Editing a minibinder against the AP-2 alpha-1 GAE domain

The target was the GAE domain of AP-2 complex subunit alpha-1 from Arabidopsis thaliana.

Target sequence: ALCLKDSGVLYEDPHIQIGIKAEWRGHHGRLVLFMGNKNTSPLTSVQALILPPAHLRLDLSPVPDTIPPRAQVQSPLEVMNIRPSRDVAVLDFSYKFGAN

Starting binder sequence: MIRIYLLFLQSPDDDDPDRIINVLIFLDKNDGKFKIFGALARDDEDASLDLIAEFTEEEFNELFSIYKKSGKGIAGLFADYADEFFRSVMRNQ

In silico complex, binder last:
Amino acid sequence: ALCLKDSGVLYEDPHIQIGIKAEWRGHHGRLVLFMGNKNTSPLTSVQALILPPAHLRLDLSPVPDTIPPRAQVQSPLEVMNIRPSRDVAVLDFSYKFGAN
Amino acid sequence: MIRIYLLFLQSPDDDDPDRIINVLIFLDKNDGKFKIFGALARDDEDASLDLIAEFTEEEFNELFSIYKKSGKGIAGLFADYADEFFRSVMRNQ
Repeated sequence: ALCLKDSGVLYEDPHIQIGIKAEWRGHHGRLVLFMGNKNTSPLTSVQALILPPAHLRLDLSPVPDTIPPRAQVQSPLEVMNIRPSRDVAVLDFSYKFGAN
Repeated sequence: MIRIYLLFLQSPDDDDPDRIINVLIFLDKNDGKFKIFGALARDDEDASLDLIAEFTEEEFNELFSIYKKSGKGIAGLFADYADEFFRSVMRNQ
């Protein structure tokens, strides 16, 4: 059965809210990364990189390099847990706002 | 740069070895606080979100410096909190 999972906020500042929603079927997780632009101006030069530890297959769908004002974009993140491990995955996210 | 740490844990369900318990551990930095959350999901069940630990920035920096000095780093800090949470979830059977 499809599991309905409440999303959690992973990070928030005045410009962006990043959240995640997950559905699991055994060792396979279908996650969705949500990225919301809280501003009236676009976020540009958006980059997201996830570095999988050896025990995981992590496949983050391409993230648009621009997030329109007051818009939310979504990128699927497929997860396969290959073997037990407590190594941590790291998601690095960056963007530009305004002239600075 | 925004850096988000995600720890994915899985274990067979003690009551049904054909099922898997999935746990996602993450750090949330918001409102001047550092919070470690655990989100537990069994197959075909809604996940629950539990607050595992909460720190002021000063408390977190002090704790993290201990982990850096020991060579464990942020991954070790996550693993220690995840171990305690995971054991709580698995219950003494």

None of these binders was made or assayed; all structures and outcomes are computed predictions.

Trial 1. The starting binder, the first incumbent, received M to N at position 1 and N to Y at position 22. Predicted binding strength was lower, and neither edit was kept. M1 had rested against target D92, whereas N1 only grazed nearby residues. In the binder's second strand, N22 had touched target W24 and hydrogen-bonded to the backbone of target G26; the bulkier tyrosine found no steady partner. The pose also shifted, and the loss could not be assigned to either edit alone.

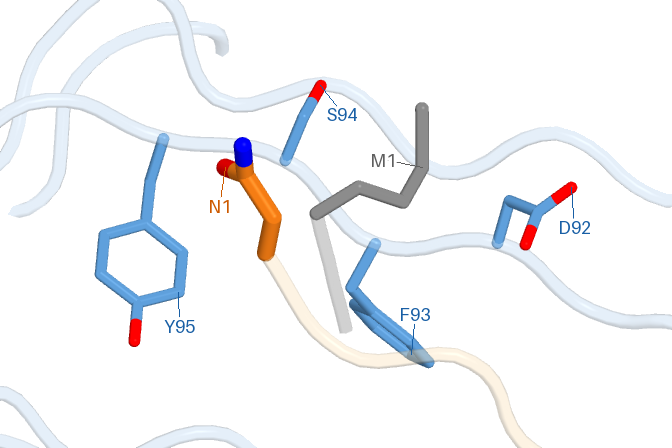
M to N at position 1, with the old side chain gray, the new one orange, and target D92, F93, S94 and Y95 blue. Here and below, any dashes link polar atoms that lie close in one sampled model; the description keeps to bonds found in a majority of the models.

Trial 2. Under R to V at position 3, I to S at position 20 and K to L at position 29, modelled binding was impaired, so the incumbent stayed. First-strand R3 had lain against target V90 and formed a salt bridge with target D92. In the second strand, I20 had contacted target G26 and H27, while K29 was peripheral. The variant could not be placed reliably. Losing the charge pair or the isoleucine's nonpolar surface may have contributed.

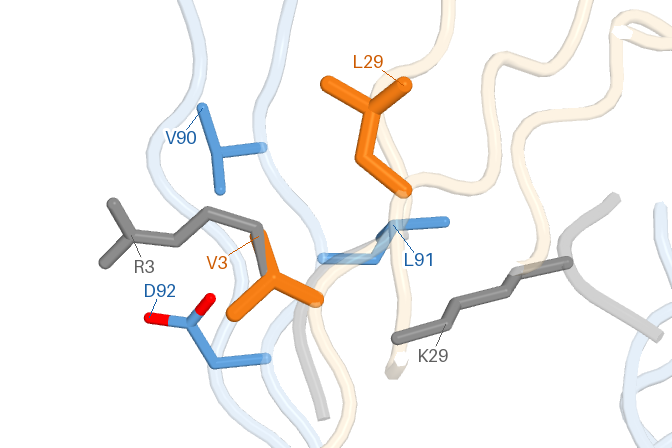
R to V at position 3 and K to L at position 29, with target V90, L91 and D92.

Trial 3. The edit was N to S at position 30. The predicted verdict was neutral, and it was not retained. This second-strand residue went from brushing target E12 to resting against it, consistent with a site that accepted either small polar side chain. Elsewhere, binder Q10 gained a hydrogen bond to the target backbone and binder D43 lost one.

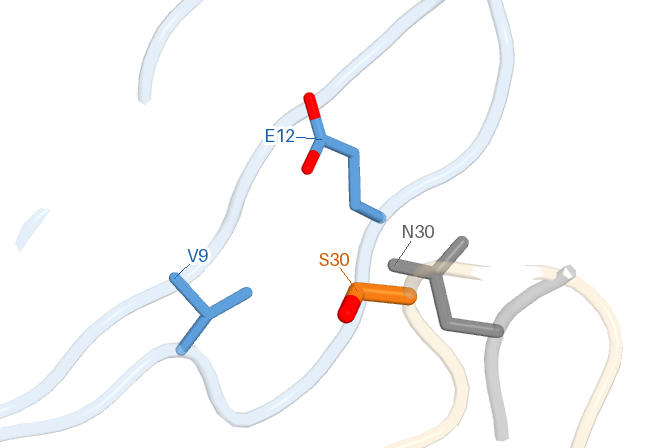
N to S at position 30, with target V9 and E12.

Trial 4. With F to P at position 8 and F to L at position 26, binding was expected to be far poorer, and the incumbent stood. First-strand F8 had sat among target W24, L31, L56 and V79, and second-strand F26 against target L10. No dependable pose emerged. Proline lacks a backbone amide hydrogen and fits poorly in strands, so it plausibly disrupted the segment facing this hydrophobic patch, although the paired edits prevented a firm attribution.

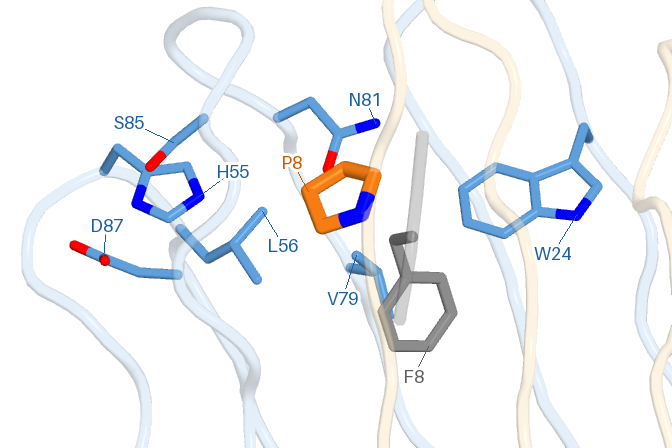
F to P at position 8, with target residues including W24, L56 and V79.

Trial 5. Computed binding strength for D to S at position 43 was lower than for the incumbent, which remained. The aspartate, in a binder loop, had hydrogen-bonded to the backbone of target G26. Shorter, uncharged serine may have suited this spot beside target R25 less well, but the variant's placement was too uncertain to show what changed.

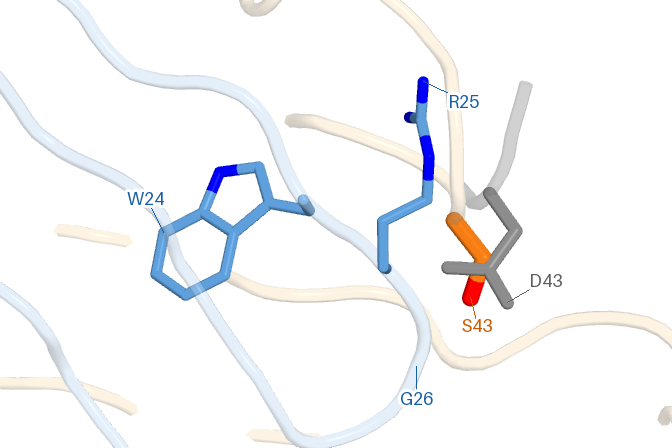
D to S at position 43, with target W24, R25 and G26.

Trial 6. Under D to T at position 50 and A to S at position 79, predicted binding was slightly improved, and both edits entered the incumbent. Position 50, in the fourth strand, had no steady target contact before or after. In the second helix, A79 had scarcely reached target R86, whereas S79 lay against it and formed hydrogen bonds with it. A small hydroxyl-bearing side chain suits an arginine neighbour, making serine the likelier contributor, though it was not tried alone.

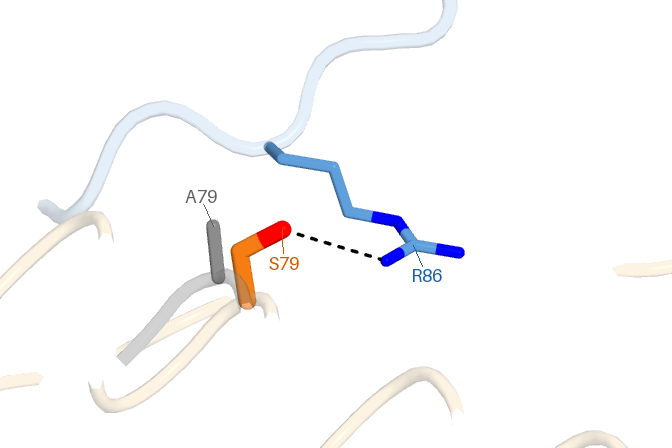
A to S at position 79, with target R86.

Trial 7. For D to E at position 31, the computed verdict was neutral, and aspartate stayed. Neither acid in this binder loop made lasting contact with the target, so the extra methylene probably mattered little. Some contacts disappeared elsewhere without evident cost, including the hydrogen bond from binder N22 to target G26.

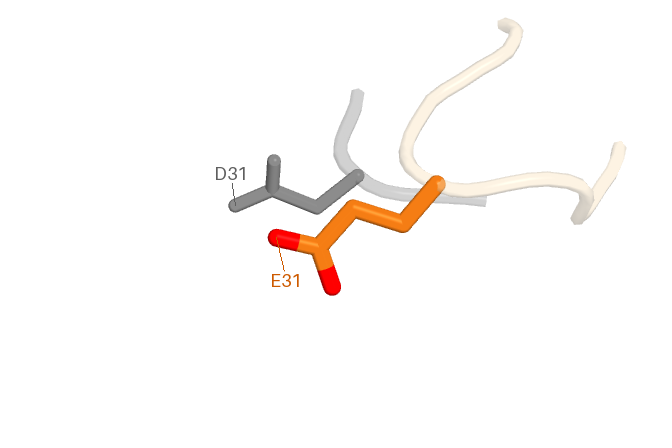
D to E at position 31, with no target residue near enough to draw.

Trial 8. With I to D at position 2 and L to N at position 6, binding was predicted to be far poorer, and both edits were discarded. I2 had contacted target Y11, I18 and F93, and L6 had contacted target L10. Their backbones had paired with target F93 and A89, respectively, joining the binder's first strand to the target's sheet. The variant had no trustworthy pose. Burying polar groups against these nonpolar residues would be costly and may have undone the pairing.

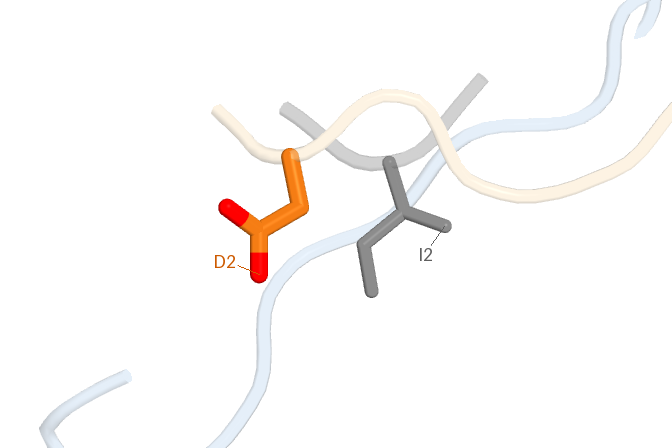
I to D at position 2, with the old binder laid onto the new pose and no target residue near enough to draw.

Trial 9. The variant carried F to I at position 8, N to I at position 22 and N to R at position 30. Its modelled binding strength seemed level with that of the incumbent, which stayed. In a shifted pose, I8 kept target W24 and L56 but lost target L31 and V79, and I22 made no steady contact. R30, however, reached target Y11, hydrogen-bonded to target Y95 and formed a salt bridge with target D13. These gains may have offset the losses. In this combination, at least, position 8 tolerated a smaller, strand-favoring hydrophobic residue.

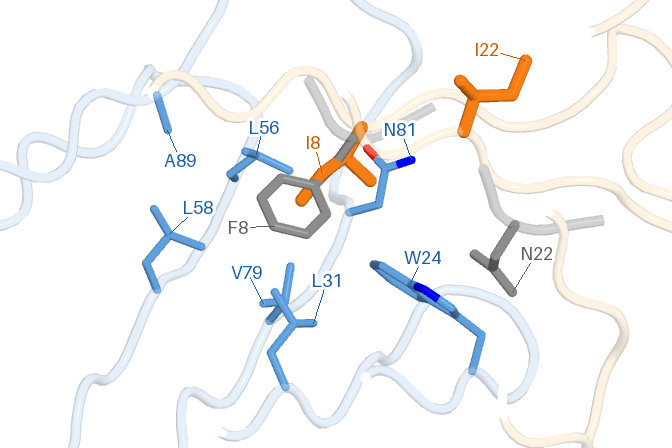
F to I at position 8 and N to I at position 22, with target residues including W24, L31, L56 and V79.

Trial 10. Under D to Q at position 43, computed binding was impaired, and the edit was dropped. D43 had lain against target R25 and hydrogen-bonded to the backbone of target G26; glutamine merely touched G26. Since both a shorter and a longer neutral residue had fared worse, aspartate's reach and negative charge probably suited this site beside an arginine.

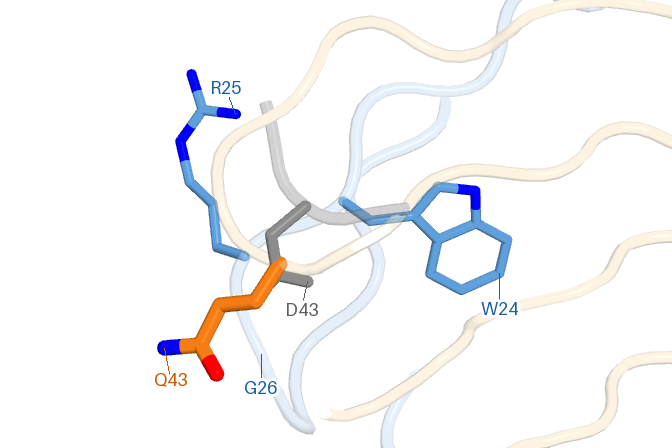
D to Q at position 43, with target W24, R25 and G26.

Trial 11. The edit was A to I at position 39. The predicted verdict was a gain, and the variant became the incumbent. Alanine in the third strand had made no steady contact, whereas isoleucine reached target A22. The pose shifted, bringing binder L24 against target W24 and L31 while binder I2 and I4 left target I18. The larger, branched side chain probably filled space at the interface, though the rearrangement may have supplied part of the benefit.

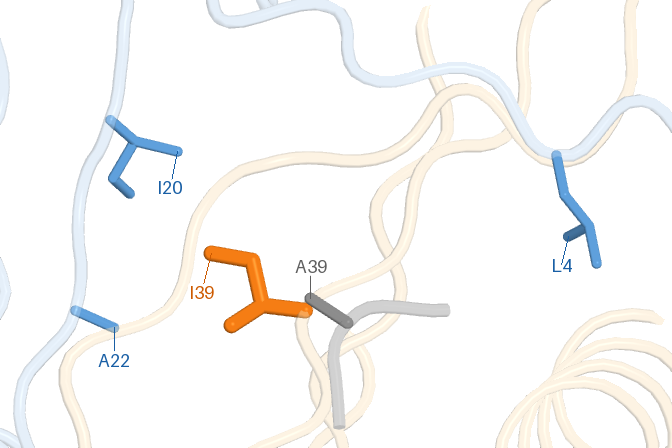
A to I at position 39, with target L4, I20 and A22.

Trial 12. With M to K at position 1 and L to W at position 51, binding was expected to be far poorer, and the incumbent held. The terminal K1 added a salt bridge with target D92. Fourth-strand L51, however, had touched target C3 and paired with the backbone of target K5, and tryptophan kept neither contact as the pose moved. Its large ring may have been too bulky for that pairing, outweighing the new charge pair, but the edits were not separated.

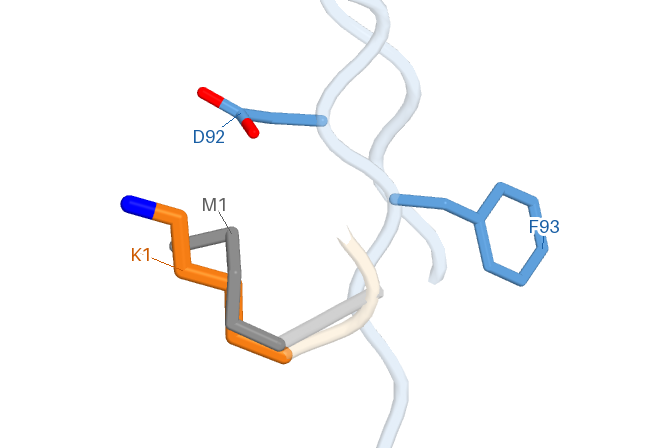
M to K at position 1, with target D92 and F93.

Trial 13. Predicted binding strength for F to L at position 78 was far higher than for the incumbent, and the edit was carried forward. In the second helix, F78 had pressed against target V88, which leucine only skimmed. Binder E45 gained a backbone hydrogen bond with target W24, while binder Q10 and D44 lost polar contacts. These changes did not explain so large a gain; leucine may have fitted better within the binder itself.

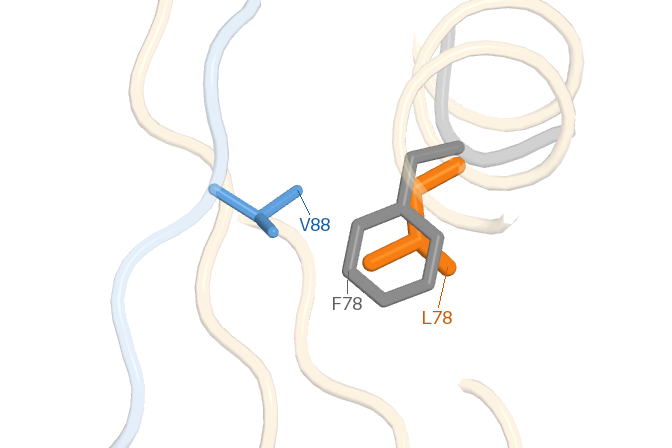
F to L at position 78, with target V88.

Trial 14. Under Q to P at position 10 and L to I at position 49, modelled binding was impaired, and neither edit was kept. First-strand Q10 had hydrogen-bonded to target N81, which proline hardly reached. Loop residue L49 had paired with the backbone of target S7 and contacted target L10 and I20. In a shifted pose, I49 lay against target G8, V9 and L10 without that pairing. Either proline's constrained backbone or isoleucine's branching near the main chain could have disturbed the fit.

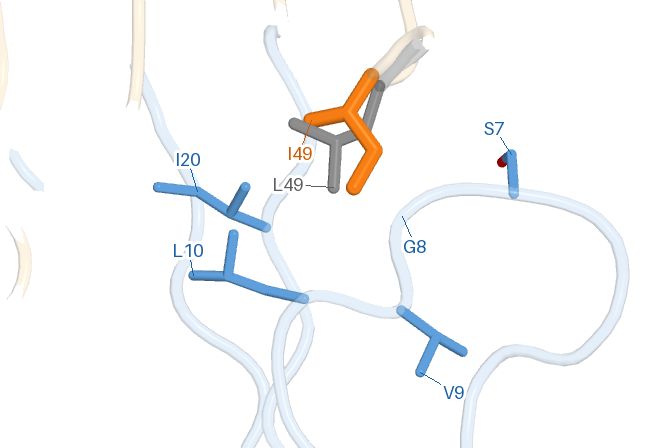
L to I at position 49, with target S7, G8, V9, L10 and I20.

Trial 15. The edits were Y to N at position 5, F to L at position 26 and D to E at position 46. The computed verdict was a gain, and all three joined the incumbent. First-strand position 5 exchanged contact with target V90 for V88, and position 26 kept target L10 but lost target I20. Loop residue D46 had sat near the like charge of target E23, whereas E46 instead brushed target K21 and A22. Relief of that repulsion was a plausible but unisolated cause. The acceptance of L26 here also pointed toward proline as the main problem in trial 4.

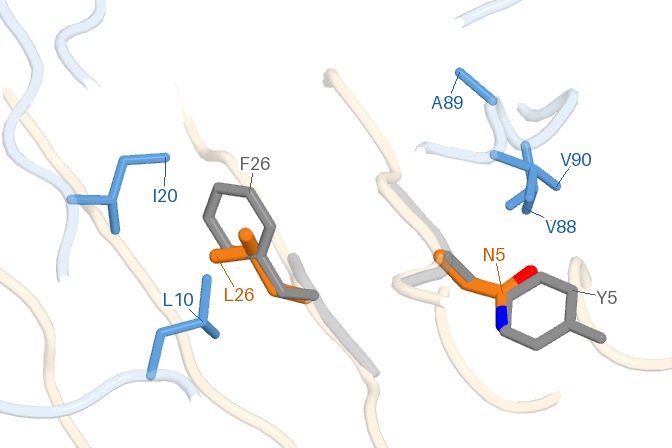
Y to N at position 5 and F to L at position 26, with target L10, I20, V88, A89 and V90.

Trial 16. With Q to E at position 10, binding was expected to be comparable, so glutamine stayed. Glutamate still touched target N81 but hydrogen-bonded to target H27 instead. A side chain of similar size had apparently traded one polar partner for another.

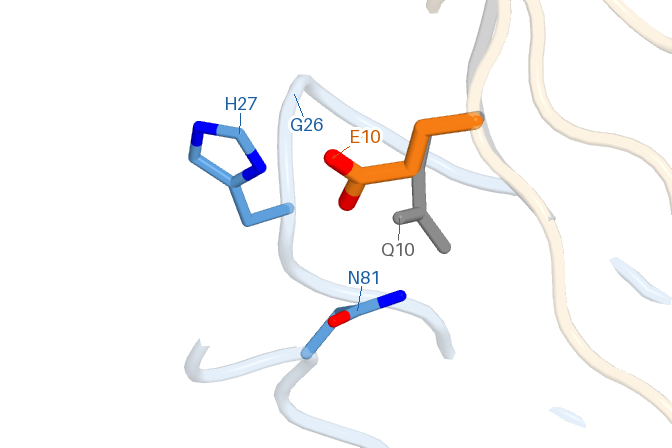
Q to E at position 10, with target G26, H27 and N81.

The best design overall came from trial 15 and was predicted to bind far better than the start, with a confidently modelled interface. Its edited residues were N5, L26, I39, E46, T50, L78 and S79.

Final binder sequence: MIRINLLFLQSPDDDDPDRIINVLILLDKNDGKFKIFGILARDDEEASLTLIAEFTEEEFNELFSIYKKSGKGIAGLLSDYADEFFRSVMRNQ

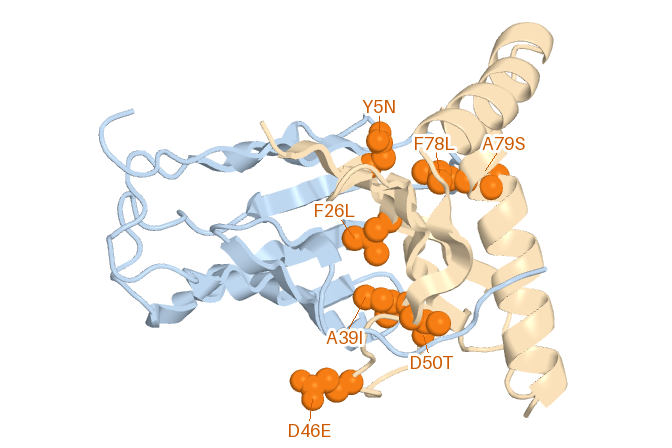
The final complex, with the target pale blue, the binder pale orange and side chains that differ from the start as orange spheres.

For this target, the predictions favored a first strand whose positions 2, 4 and 6 paired with the backbone of target F93, L91 and A89 and carried nonpolar side chains. Alongside them, binder R3 met target D92, and a hydrophobic residue at position 8 faced the patch around target L56. Binder residues 47, 49, 51 and 52 supplied further backbone pairing, with leucine retained at 49 and 51. The clearest single preferences were isoleucine over alanine at 39 and leucine over phenylalanine at 78.

Among polar residues, the predictions favored aspartate at 43, glutamine or glutamate at 10 and, tentatively, serine at 79 beside target R86. Although the evidence came from combined edits, they argued against proline in the first strand, polar side chains at 2 and 6, a bulky ring at 51, and an acid at 46 held close to target E23.